The target was the damage-inducible protein CinA from Gammaproteobacteria, of which the sequence used may represent a single domain. Its binding site consisted mainly of helices near the two ends of the chain, together with nearby loop residues. The binder was a 118-residue nanobody (VHH).

Target sequence: MPITSAMGAQVATLAALLQARRATLATAESCTGGWVAKALTDRPGSSAWFMGGIVCYSNQAKQDLLGVPAAMLAEHGAVSEPVVQVLAAEARRRLGASLAVSISGIAGPGGGSADKPVGLVWFGWDDVSGSSTESRVFEGGREAVREQSVRHALAGCIARAESMAQCADY

Starting nanobody: QVQLVEYGGGSVQAGGYLRLSCVASGSISSFNQMGWYRQAPGKERELVASIFRRGSTLYADSVKGRFTISRDNAKNTVYLQMNSLKPEDTAVYYCAAITSGDDAELYWGQGTQVTVSS

Predicted complex (target, then binder):
């Protein structure tokens, strides 16, 4: 991604923050399909701060790769606060990162319901200070929902990395 | 819709200083992040310094200790104090802002030339 794009500028900022904090990042992606990880690794030198990502697209993958309880998926669905909280926490733990982000959503054109409309995306972040979650309902078609999800995930990573304790000056 | 205008570029001898300012057409306290980028001829644009809504700052390694970013919310202005300038700092310097909200948008200024002669 070129730095002149919003996504490219976000990755540049995030990389500099993580390196300044001596911190690392992991991802757990469902509806974004690995797009966050792609955006991160487009930047040369990302191996210094990006530990890896897990594409947990199916409910079975969420269970097998990231330990989401089957009962949780049955009760809340994959696009839900408790599921993204587990996804982020487990990605952080399994990949040994300082911060993790998770994304699960309904990119469309189908798959929505009255309670969970097309465009609904849940986000999780997990770090040493605890976990946090957010949801959004994005406008536009499938690609637009996914792109907005990538940018929101990156914005949340930047905010959390900014809040981390700074290392002493080198 | 957001307009950013850079001021303060120019030519200076190595070891000198310059102060850039970036005036925004709207309240800068609502932006998630504002910052300075630079682009030398034949090179990719790179992040120089950022200031976040909550006041924390971030610097590229190449400018740490020499450059200082600051802001004045009342004047909707972000500054870059550049000290101990080197010929390697020669570039077009761009102000940038990333809005807060669901559709974080990136806005660029027109750029201002900084030339550091040896």
């Amino acid at each position: 991604m070129p730095i002149t794009s919003a996504m490219g500028a976000q990755v540049a900022t995030l990389a500099a923050l993580l390196q300044a904090r001596r911190a690392t990042l992991a991802t757990a992606e469902s509806c974004t399909g690995g797009w966050v990880a792609k955006a991160l690794t487009d930047r040369p030198g990302s191996s210094a701060w990006f530990m890896g990502g897990i594409v947990c697209y199916s409910n079975q993958a969420k269970q097998d790769l990231l330990g989401v309880p089957a009962a949780m998926l049955a009760e809340h669905g994959a696009v839900s606060e408790p599921v993204v909280q587990v996804l982020a926490a487990e990605a952080r733990r399994r990949l040994g990162a300082s911060l993790a982000v998770s994304i699960s959503g309904i990119a469309g054109p189908g798959g929505g319901s009255a309670d969970k409309p097309v465009g609904l995306v849940w986000f999780g972040w997990d770090d040493v200070s605890g976990s946090s979650t957010e949801s959004r309902v994005f406008e536009g078609g499938r690609e637009a929902v996914r792109e907005q999800s990538v940018r929101h995930a990156l914005a949340g990573c930047i905010a959390r990395a900014e809040s981390m304790a700074q290392c002493a000056d080198y | 819709q957001v307009q950013l205008v850079e001021y303060g570029g120019g030519s200076v001898q190595a070891g000198g200083y310059l102060r850039l300012s970036c005036v925004a057409s709207g309240s800068i306290s609502s932006f998630n992040q504002m910052g300075w980028y630079r682009q030398a001829p034949g090179k990719e644009r790179e992040l120089v310094a950022s200031i976040f809504r909550r006041g924390s700052t971030l610097y590229a390694d190449s400018v740490k200790g020499r450059f200082t970013i600051s802001r004045d919310n009342a004047k909707n202005t972000v500054y870059l104090q550049m000290n101990s300038l080197k010929p390697e700092d020669t570039a077009v310097y761009y102000c940038a802002a990333i809005t807060s909200g669901d559709d974080a948008e990136l806005y660029w200024g027109q750029g201002t030339q900084v030339t550091v002669s040896s």

All structures were modeled, so every effect on binding reported here is a prediction, not a measurement. Residues were numbered sequentially along each chain, not by an antibody scheme. Substitutions were made only in the nanobody, and each mutant was compared with the template, the best design up to that point.

In the starting model, binder Q33 in CDR1 hydrogen-bonded to target T13, and CDR2 lay against target T13, A16, L17, E162 and S163. CDR3 reached target S5, A6, A9, R136 and R151, while framework residues Y37, R45 and W108 covered target I3 and T4.

## Mutant 1

The CDR2 pair F52L and L58H was inferior by the score. Binder F52 had rested against target T13, L17 and E162, and L58 against A16 and L17. The mutant could not be placed reliably, so its contacts were unknown. A smaller side chain and a more polar one may together have covered this largely nonpolar patch less well.

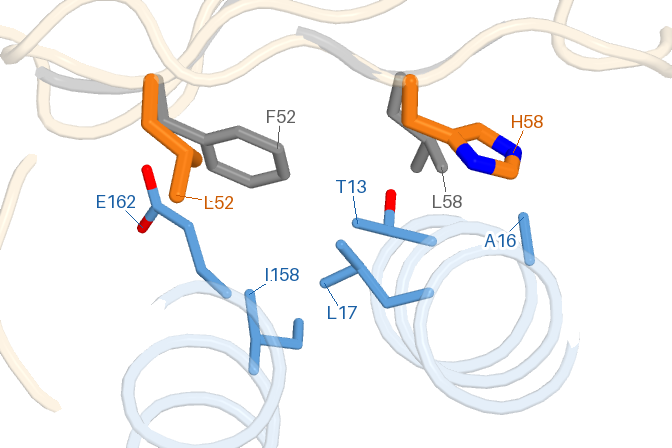
F52L and L58H, laid onto the template's pose near target T13, A16, L17, I158 and E162, with old side chains in gray, new ones in orange and target residues in blue. Here and below, any dashes link polar atoms that lie close in one sampled model; some don't hold up in repeat predictions, and the text doesn't count them.

## Mutant 2

Combining L58D in CDR2 with A104M in CDR3 was predicted to be severely damaging, and no dependable binding mode emerged. Aspartate put a charge where leucine had met target A16 and L17, a likely desolvation cost. The long methionine may also have disturbed the backbone hydrogen bond from binder position 104 to target R151.

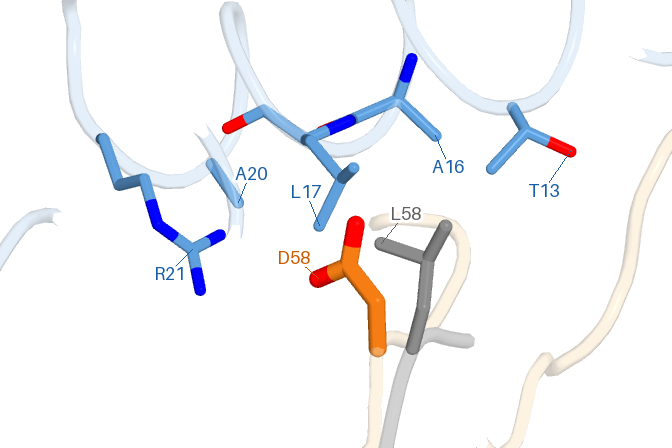
L58D with target T13, A16, L17, A20 and R21.

## Mutant 3

The calculation strongly disfavored F52R with L58N. Both hydrophobic side chains bordering target L17 became polar, and the nanobody's placement was uncertain. Arginine could in principle have paired with target E162, but any such benefit apparently failed to offset the lost nonpolar surface.

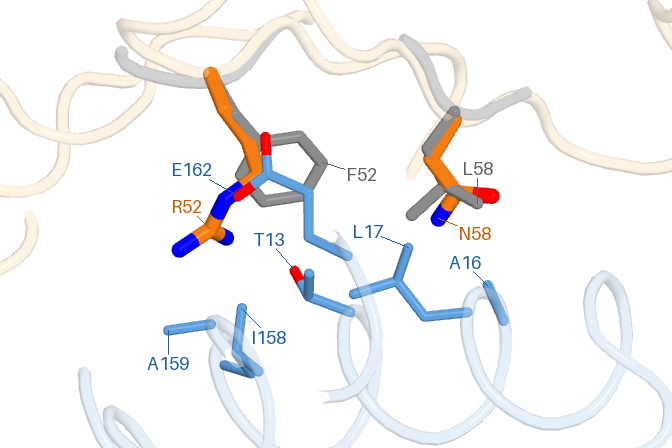
F52R and L58N, laid onto the template's pose near target T13, A16, L17, I158, A159 and E162.

## Mutant 4

R54S in CDR2 with I98L in CDR3 was far superior by the score. Binder R54 had formed a salt bridge with target E162 and a hydrogen bond with S163, whereas serine hydrogen-bonded to E162. Binder I98 had only grazed target A9, and leucine settled against A6, perhaps because its different branching fitted this alanine-rich helix.

Elsewhere, binder K64 paired with target D169, and binder D102 gained contacts with target F138 and H152. Neither substitution could be credited alone, and both entered the template.

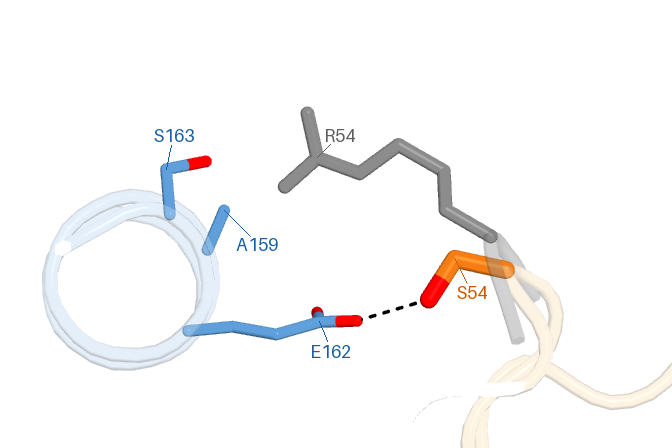
R54S with target A159, E162 and S163.

## Mutant 5

S56Y and L58I in CDR2, together with D102E in CDR3, were heavily disfavored by the calculation. No reliable complex was obtained. Tyrosine may have been too bulky to keep the serine's hydrogen bond to target E162, and isoleucine reshaped the surface facing target T13, A16 and L17. Glutamate kept the charge of D102 but may have overreached its partners, target R136 and H152.

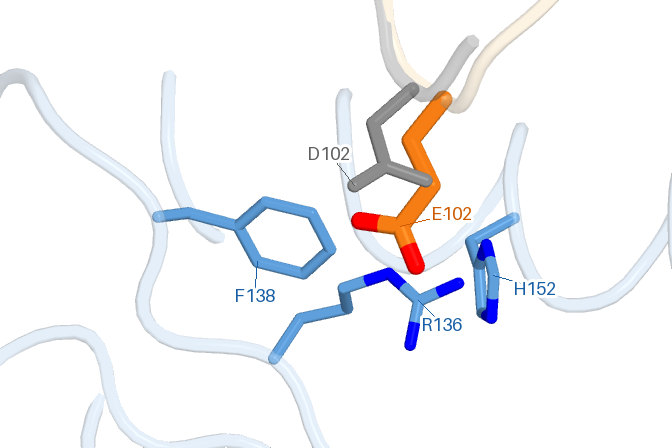
D102E, laid onto the template's pose near target R136, F138 and H152.

## Mutant 6

Q33P in CDR1 with S50N in CDR2 was predicted to be damaging. Glutamine had both hydrogen-bonded to and lain against target T13, while proline made no consistent contact. Asparagine supplied a new hydrogen bond to T13 from the previously unengaged position 50. That bond apparently did not make up for the glutamine, although proline may also have altered the loop.

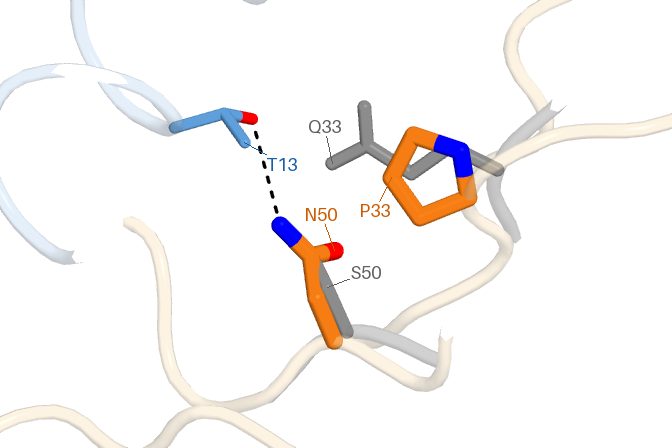
Q33P and S50N with target T13.

## Mutant 7

By the score, F52L with D102A was inferior to the template. Binder L52 still reached target L17 and E162, but no longer T13. Alanine at 102 retained contact with target F138 while giving up the salt bridge to R136 and the hydrogen bond to H152. The pairing of binder K64 with target D169 also disappeared, and either substitution could have caused the decline.

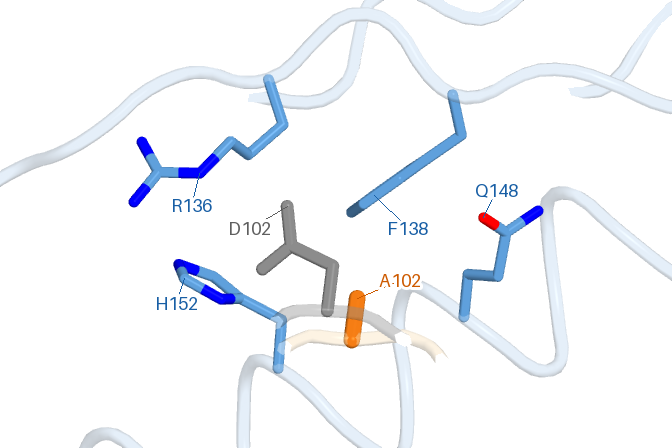
D102A with target R136, F138, Q148 and H152.

## Mutant 8

The single CDR3 substitution A104V was predicted to be highly advantageous. Alanine had engaged target R151 through a backbone hydrogen bond, whereas valine packed against it, and neighboring binder D103 gained a salt bridge to the same arginine. Arginine offers an aliphatic stem and a charged tip, which plausibly suited this adjacent hydrophobic and acidic pair.

The gain came even though binder D102 drew away from target R136 and F138, and binder K64 lost target D169. V104 was carried forward.

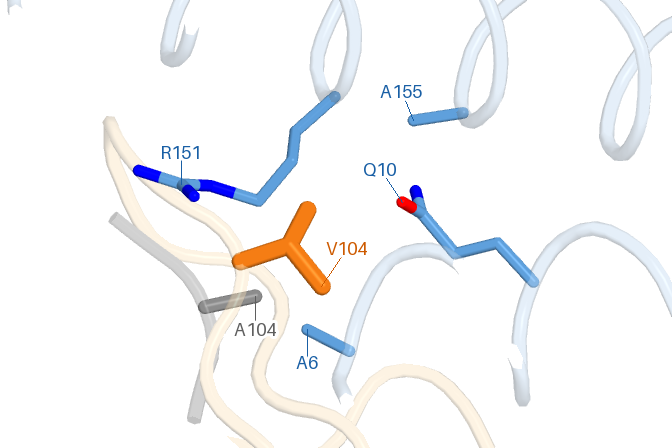
A104V with target A6, Q10, R151 and A155.

## Mutant 9

F52V alone was markedly inferior by the score, and the model gave no trustworthy placement. The phenyl ring had spanned target T13, L17 and E162. With the rest of this template unchanged, the much shorter valine probably left that surface poorly filled.

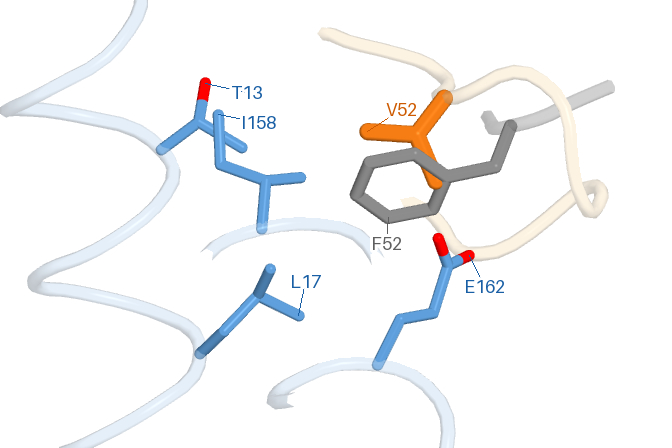
F52V with target T13, L17, I158 and E162.

## Mutant 10

The calculation disfavored L58V. Valine kept target A16 and L17 but fell short of T13, suggesting that leucine's length mattered as well as its hydrophobicity. Binder L47, F52 and S56 gained contacts with target A12, I158 and E162, respectively, yet binder V104 lost its packing against target R151.

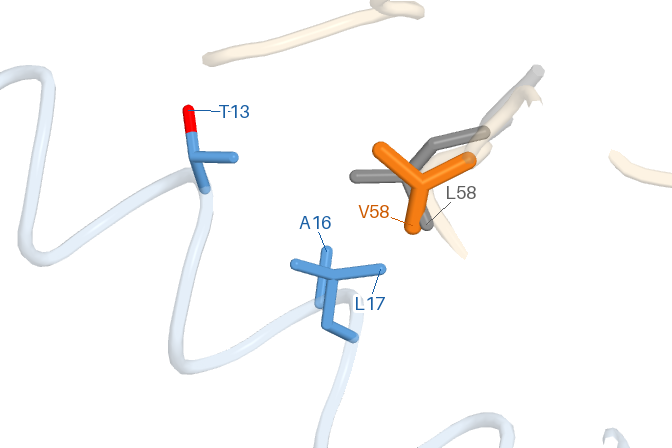
L58V with target T13, A16 and L17.

## Mutant 11

S54R and L58V, joined by L106A in CDR3, were predicted to be very damaging. Arginine only brushed target E162, where serine had made a hydrogen bond, and valine again missed target T13. Binder L106 had covered target T4, S5, A6 and A9, a stretch that alanine hardly reached.

Binder D102 returned to target R136, but binder L98 and V104 lost their packing against target A6 and R151. The effects of shortening the leucines thus seemed to extend across the interface.

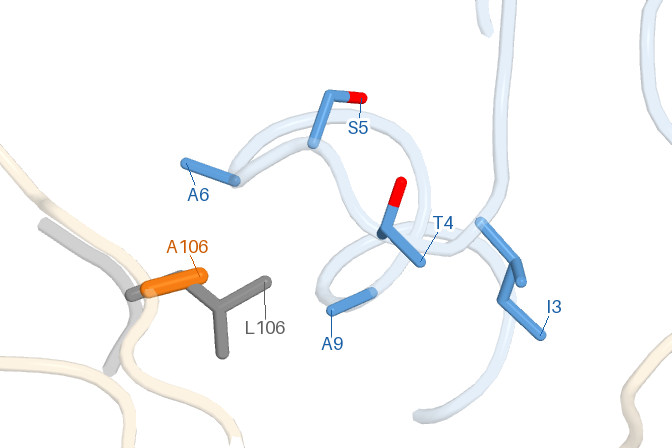
L106A with target I3, T4, S5, A6 and A9.

## Mutant 12

Together, F52V and L58V were far inferior by the score. Binder V52 retained only target E162, and V58 only A16, so neither covered T13 or L17. Binder W108 also lost its hydrogen bond to the backbone of target T4. The result was consistent with the cost of each substitution alone.

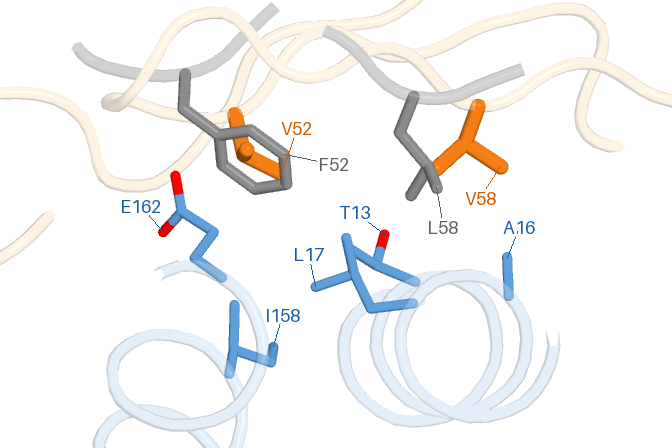
F52V and L58V with target T13, A16, L17, I158 and E162.

## Mutant 13

The combination of F52V, S54R and D102A was favored by the calculation. Valine touched target T13 and E162 but not L17. Binder R54 lay along target E162 and S163, and backbone hydrogen bonds now linked binder positions 54, 55 and 56 to E162. Position 102 was marginal to target F138 both before and after, so alanine had little to lose there.

Binder Y37 gained a hydrogen bond to the backbone of target I3, while binder R45, L58 and L106 lost target I3, L17 and A9, respectively. Since F52V had been costly alone, its effect depended on the accompanying substitutions. Possibly the smaller residue let the arginine-bearing loop settle around E162. All three were adopted into the template.

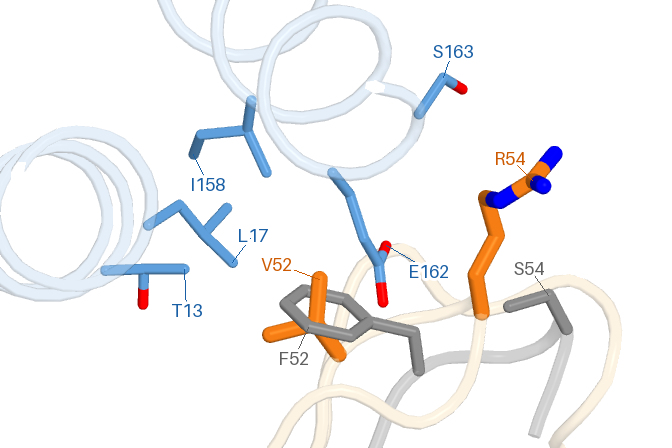
F52V and S54R with target T13, L17, I158, E162 and S163.

## Mutant 14

V52M with V104H was strongly disfavored by the calculation. Methionine kept target T13 but exchanged E162 for L17. Histidine preserved the contacts with target R151 and added packing and a hydrogen bond with H152, while binder D103 and E105 made new polar contacts with R151.

Against this, binder Y37 lost its hydrogen bond to target I3, binder L98 left target A9, and binder D103 left target Q148. The larger side chains may have displaced the nanobody, but the contacts did not clearly explain so large a decline.

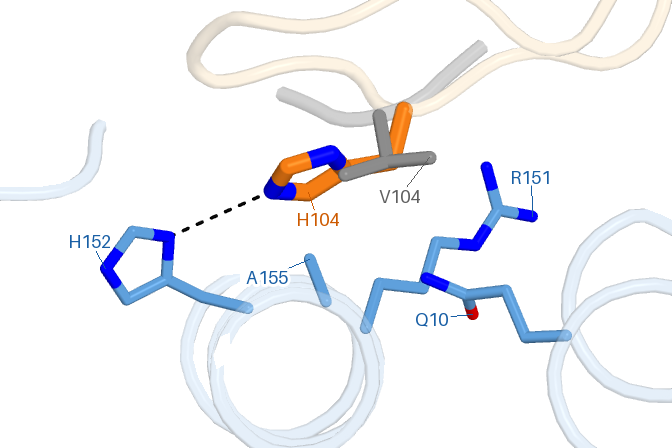
V104H with target Q10, R151, H152 and A155.

## Mutant 15

A102K was predicted to be tolerated, leaving the score essentially unchanged. Alanine had skimmed target F138, and lysine only skimmed F138 and E139, without forming a salt bridge. Position 102 appeared peripheral in this template, which kept its alanine.

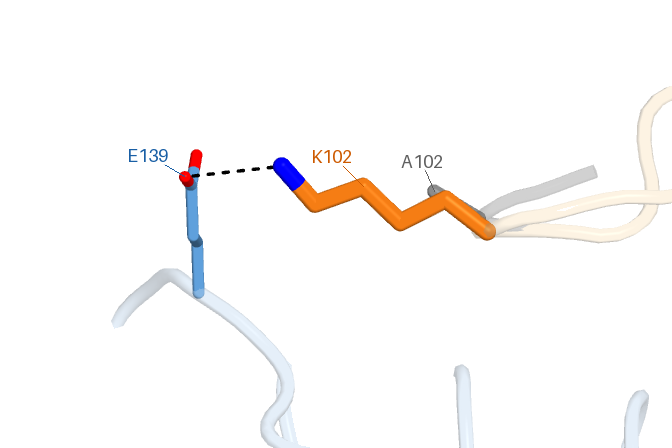
A102K with target E139.

## Mutant 16

Q33N with D103N proved much inferior by the score. The shorter amide at binder position 33 still hydrogen-bonded to target T13 but no longer packed against it, and binder V52 and L58 also lost T13. Neutralizing binder D103 removed its salt bridge to target R151 and most of its contact with Q148. New contacts of binder Y37 and L58 with target T4 and A12 evidently did not compensate for these seemingly conservative changes.

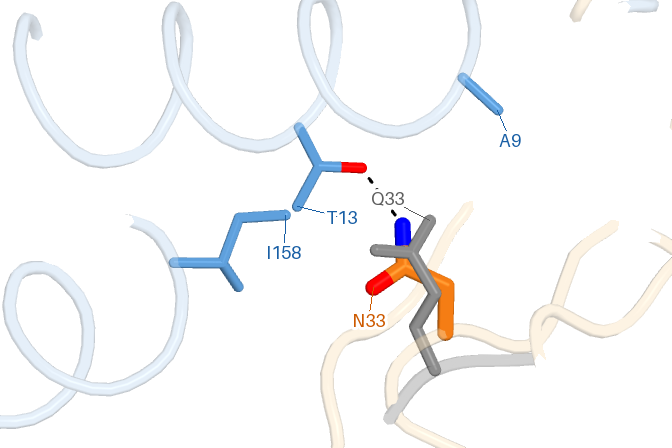
Q33N with target A9, T13 and I158.

## Mutant 17

V52F, R54S and L106A were jointly predicted to be damaging. Phenylalanine regained target L17, and serine hydrogen-bonded to target E162, but the backbone bonds from binder positions 54 and 55 to E162 were lost. Alanine made only glancing contact with target T4, S5 and A6.

Nearby, binder Y37 lost its hydrogen bond to target I3, and binder R45 shifted from target T4 to I3. F52 and S54 had served an earlier template, which cast suspicion on L106A without isolating it.

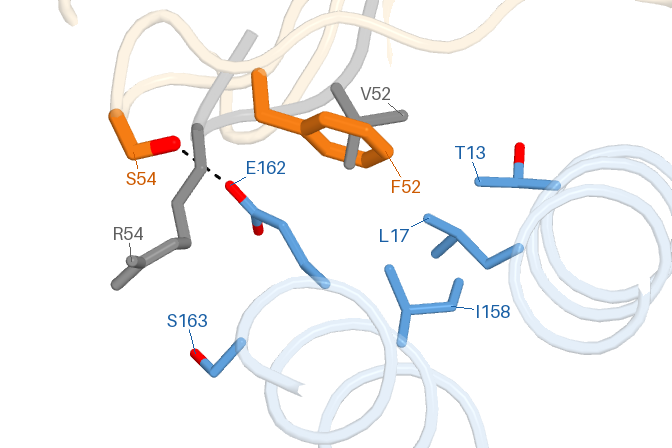
V52F and R54S with target T13, L17, I158, E162 and S163.

## Mutant 18

The CDR3 set L98F, D103Y and L106Q was sharply disfavored by the calculation and yielded no credible binding mode. Phenylalanine may have crowded target A6 and A9, and tyrosine removed the charge that had paired with target R151. Glutamine put a polar group where leucine had covered target T4, S5 and A6. Their separate contributions were unresolved.

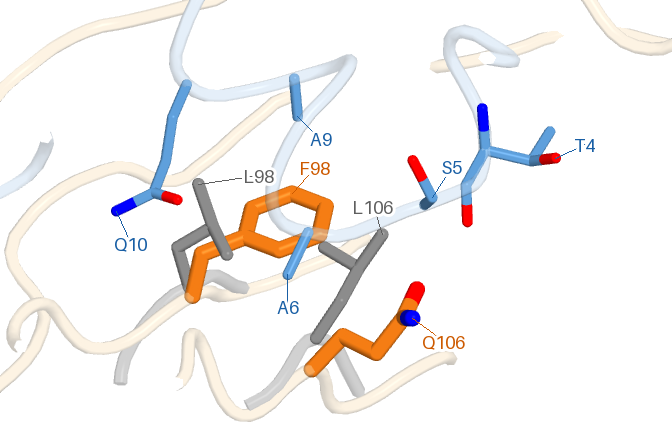
L106Q and L98F, laid onto the template's pose near target T4, S5, A6, A9 and Q10.

## Final design and interface preferences

Mutant 13 was the best design overall. It was far superior to the starting nanobody by the score, and its interface was predicted with confidence. It carried F52V, I98L, D102A and A104V, position 54 having returned to arginine.

Final nanobody: QVQLVEYGGGSVQAGGYLRLSCVASGSISSFNQMGWYRQAPGKERELVASIVRRGSTLYADSVKGRFTISRDNAKNTVYLQMNSLKPEDTAVYYCAALTSGADVELYWGQGTQVTVSS

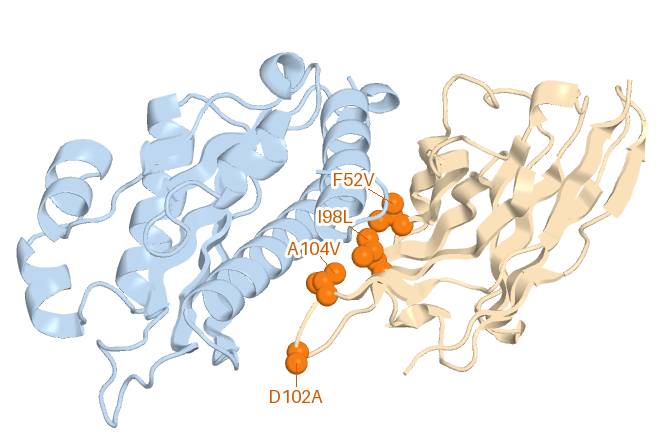
The whole final complex, with the target in pale blue, the binder in pale orange and side chains that differ from the start as orange spheres.

At target R151, the predictions favored a compact hydrophobic residue beside an acidic one, supplied by binder V104 and D103. Around target T13 and A16, they favored the reach of binder Q33, which both packed and hydrogen-bonded, and of the nonpolar L58. Along target I3 to A9, they favored leucines at binder positions 98 and 106, supported by framework Y37, R45 and W108.

Target E162 was best served by backbone hydrogen bonds from binder residues 54 to 56, with a small hydroxyl side chain at 56. The preference at 52 depended on context: phenylalanine was favored over valine alongside S54 and D102, whereas valine succeeded with R54 and A102. In the final setting, position 102 accepted alanine or lysine.

The predictions argued against shortening L58 or introducing F52V by itself. They also disfavored mutants that made position 58 polar, replaced Q33 or L106, removed the charge at 103, or enlarged 104 beyond valine, although these changes were tested only in combinations.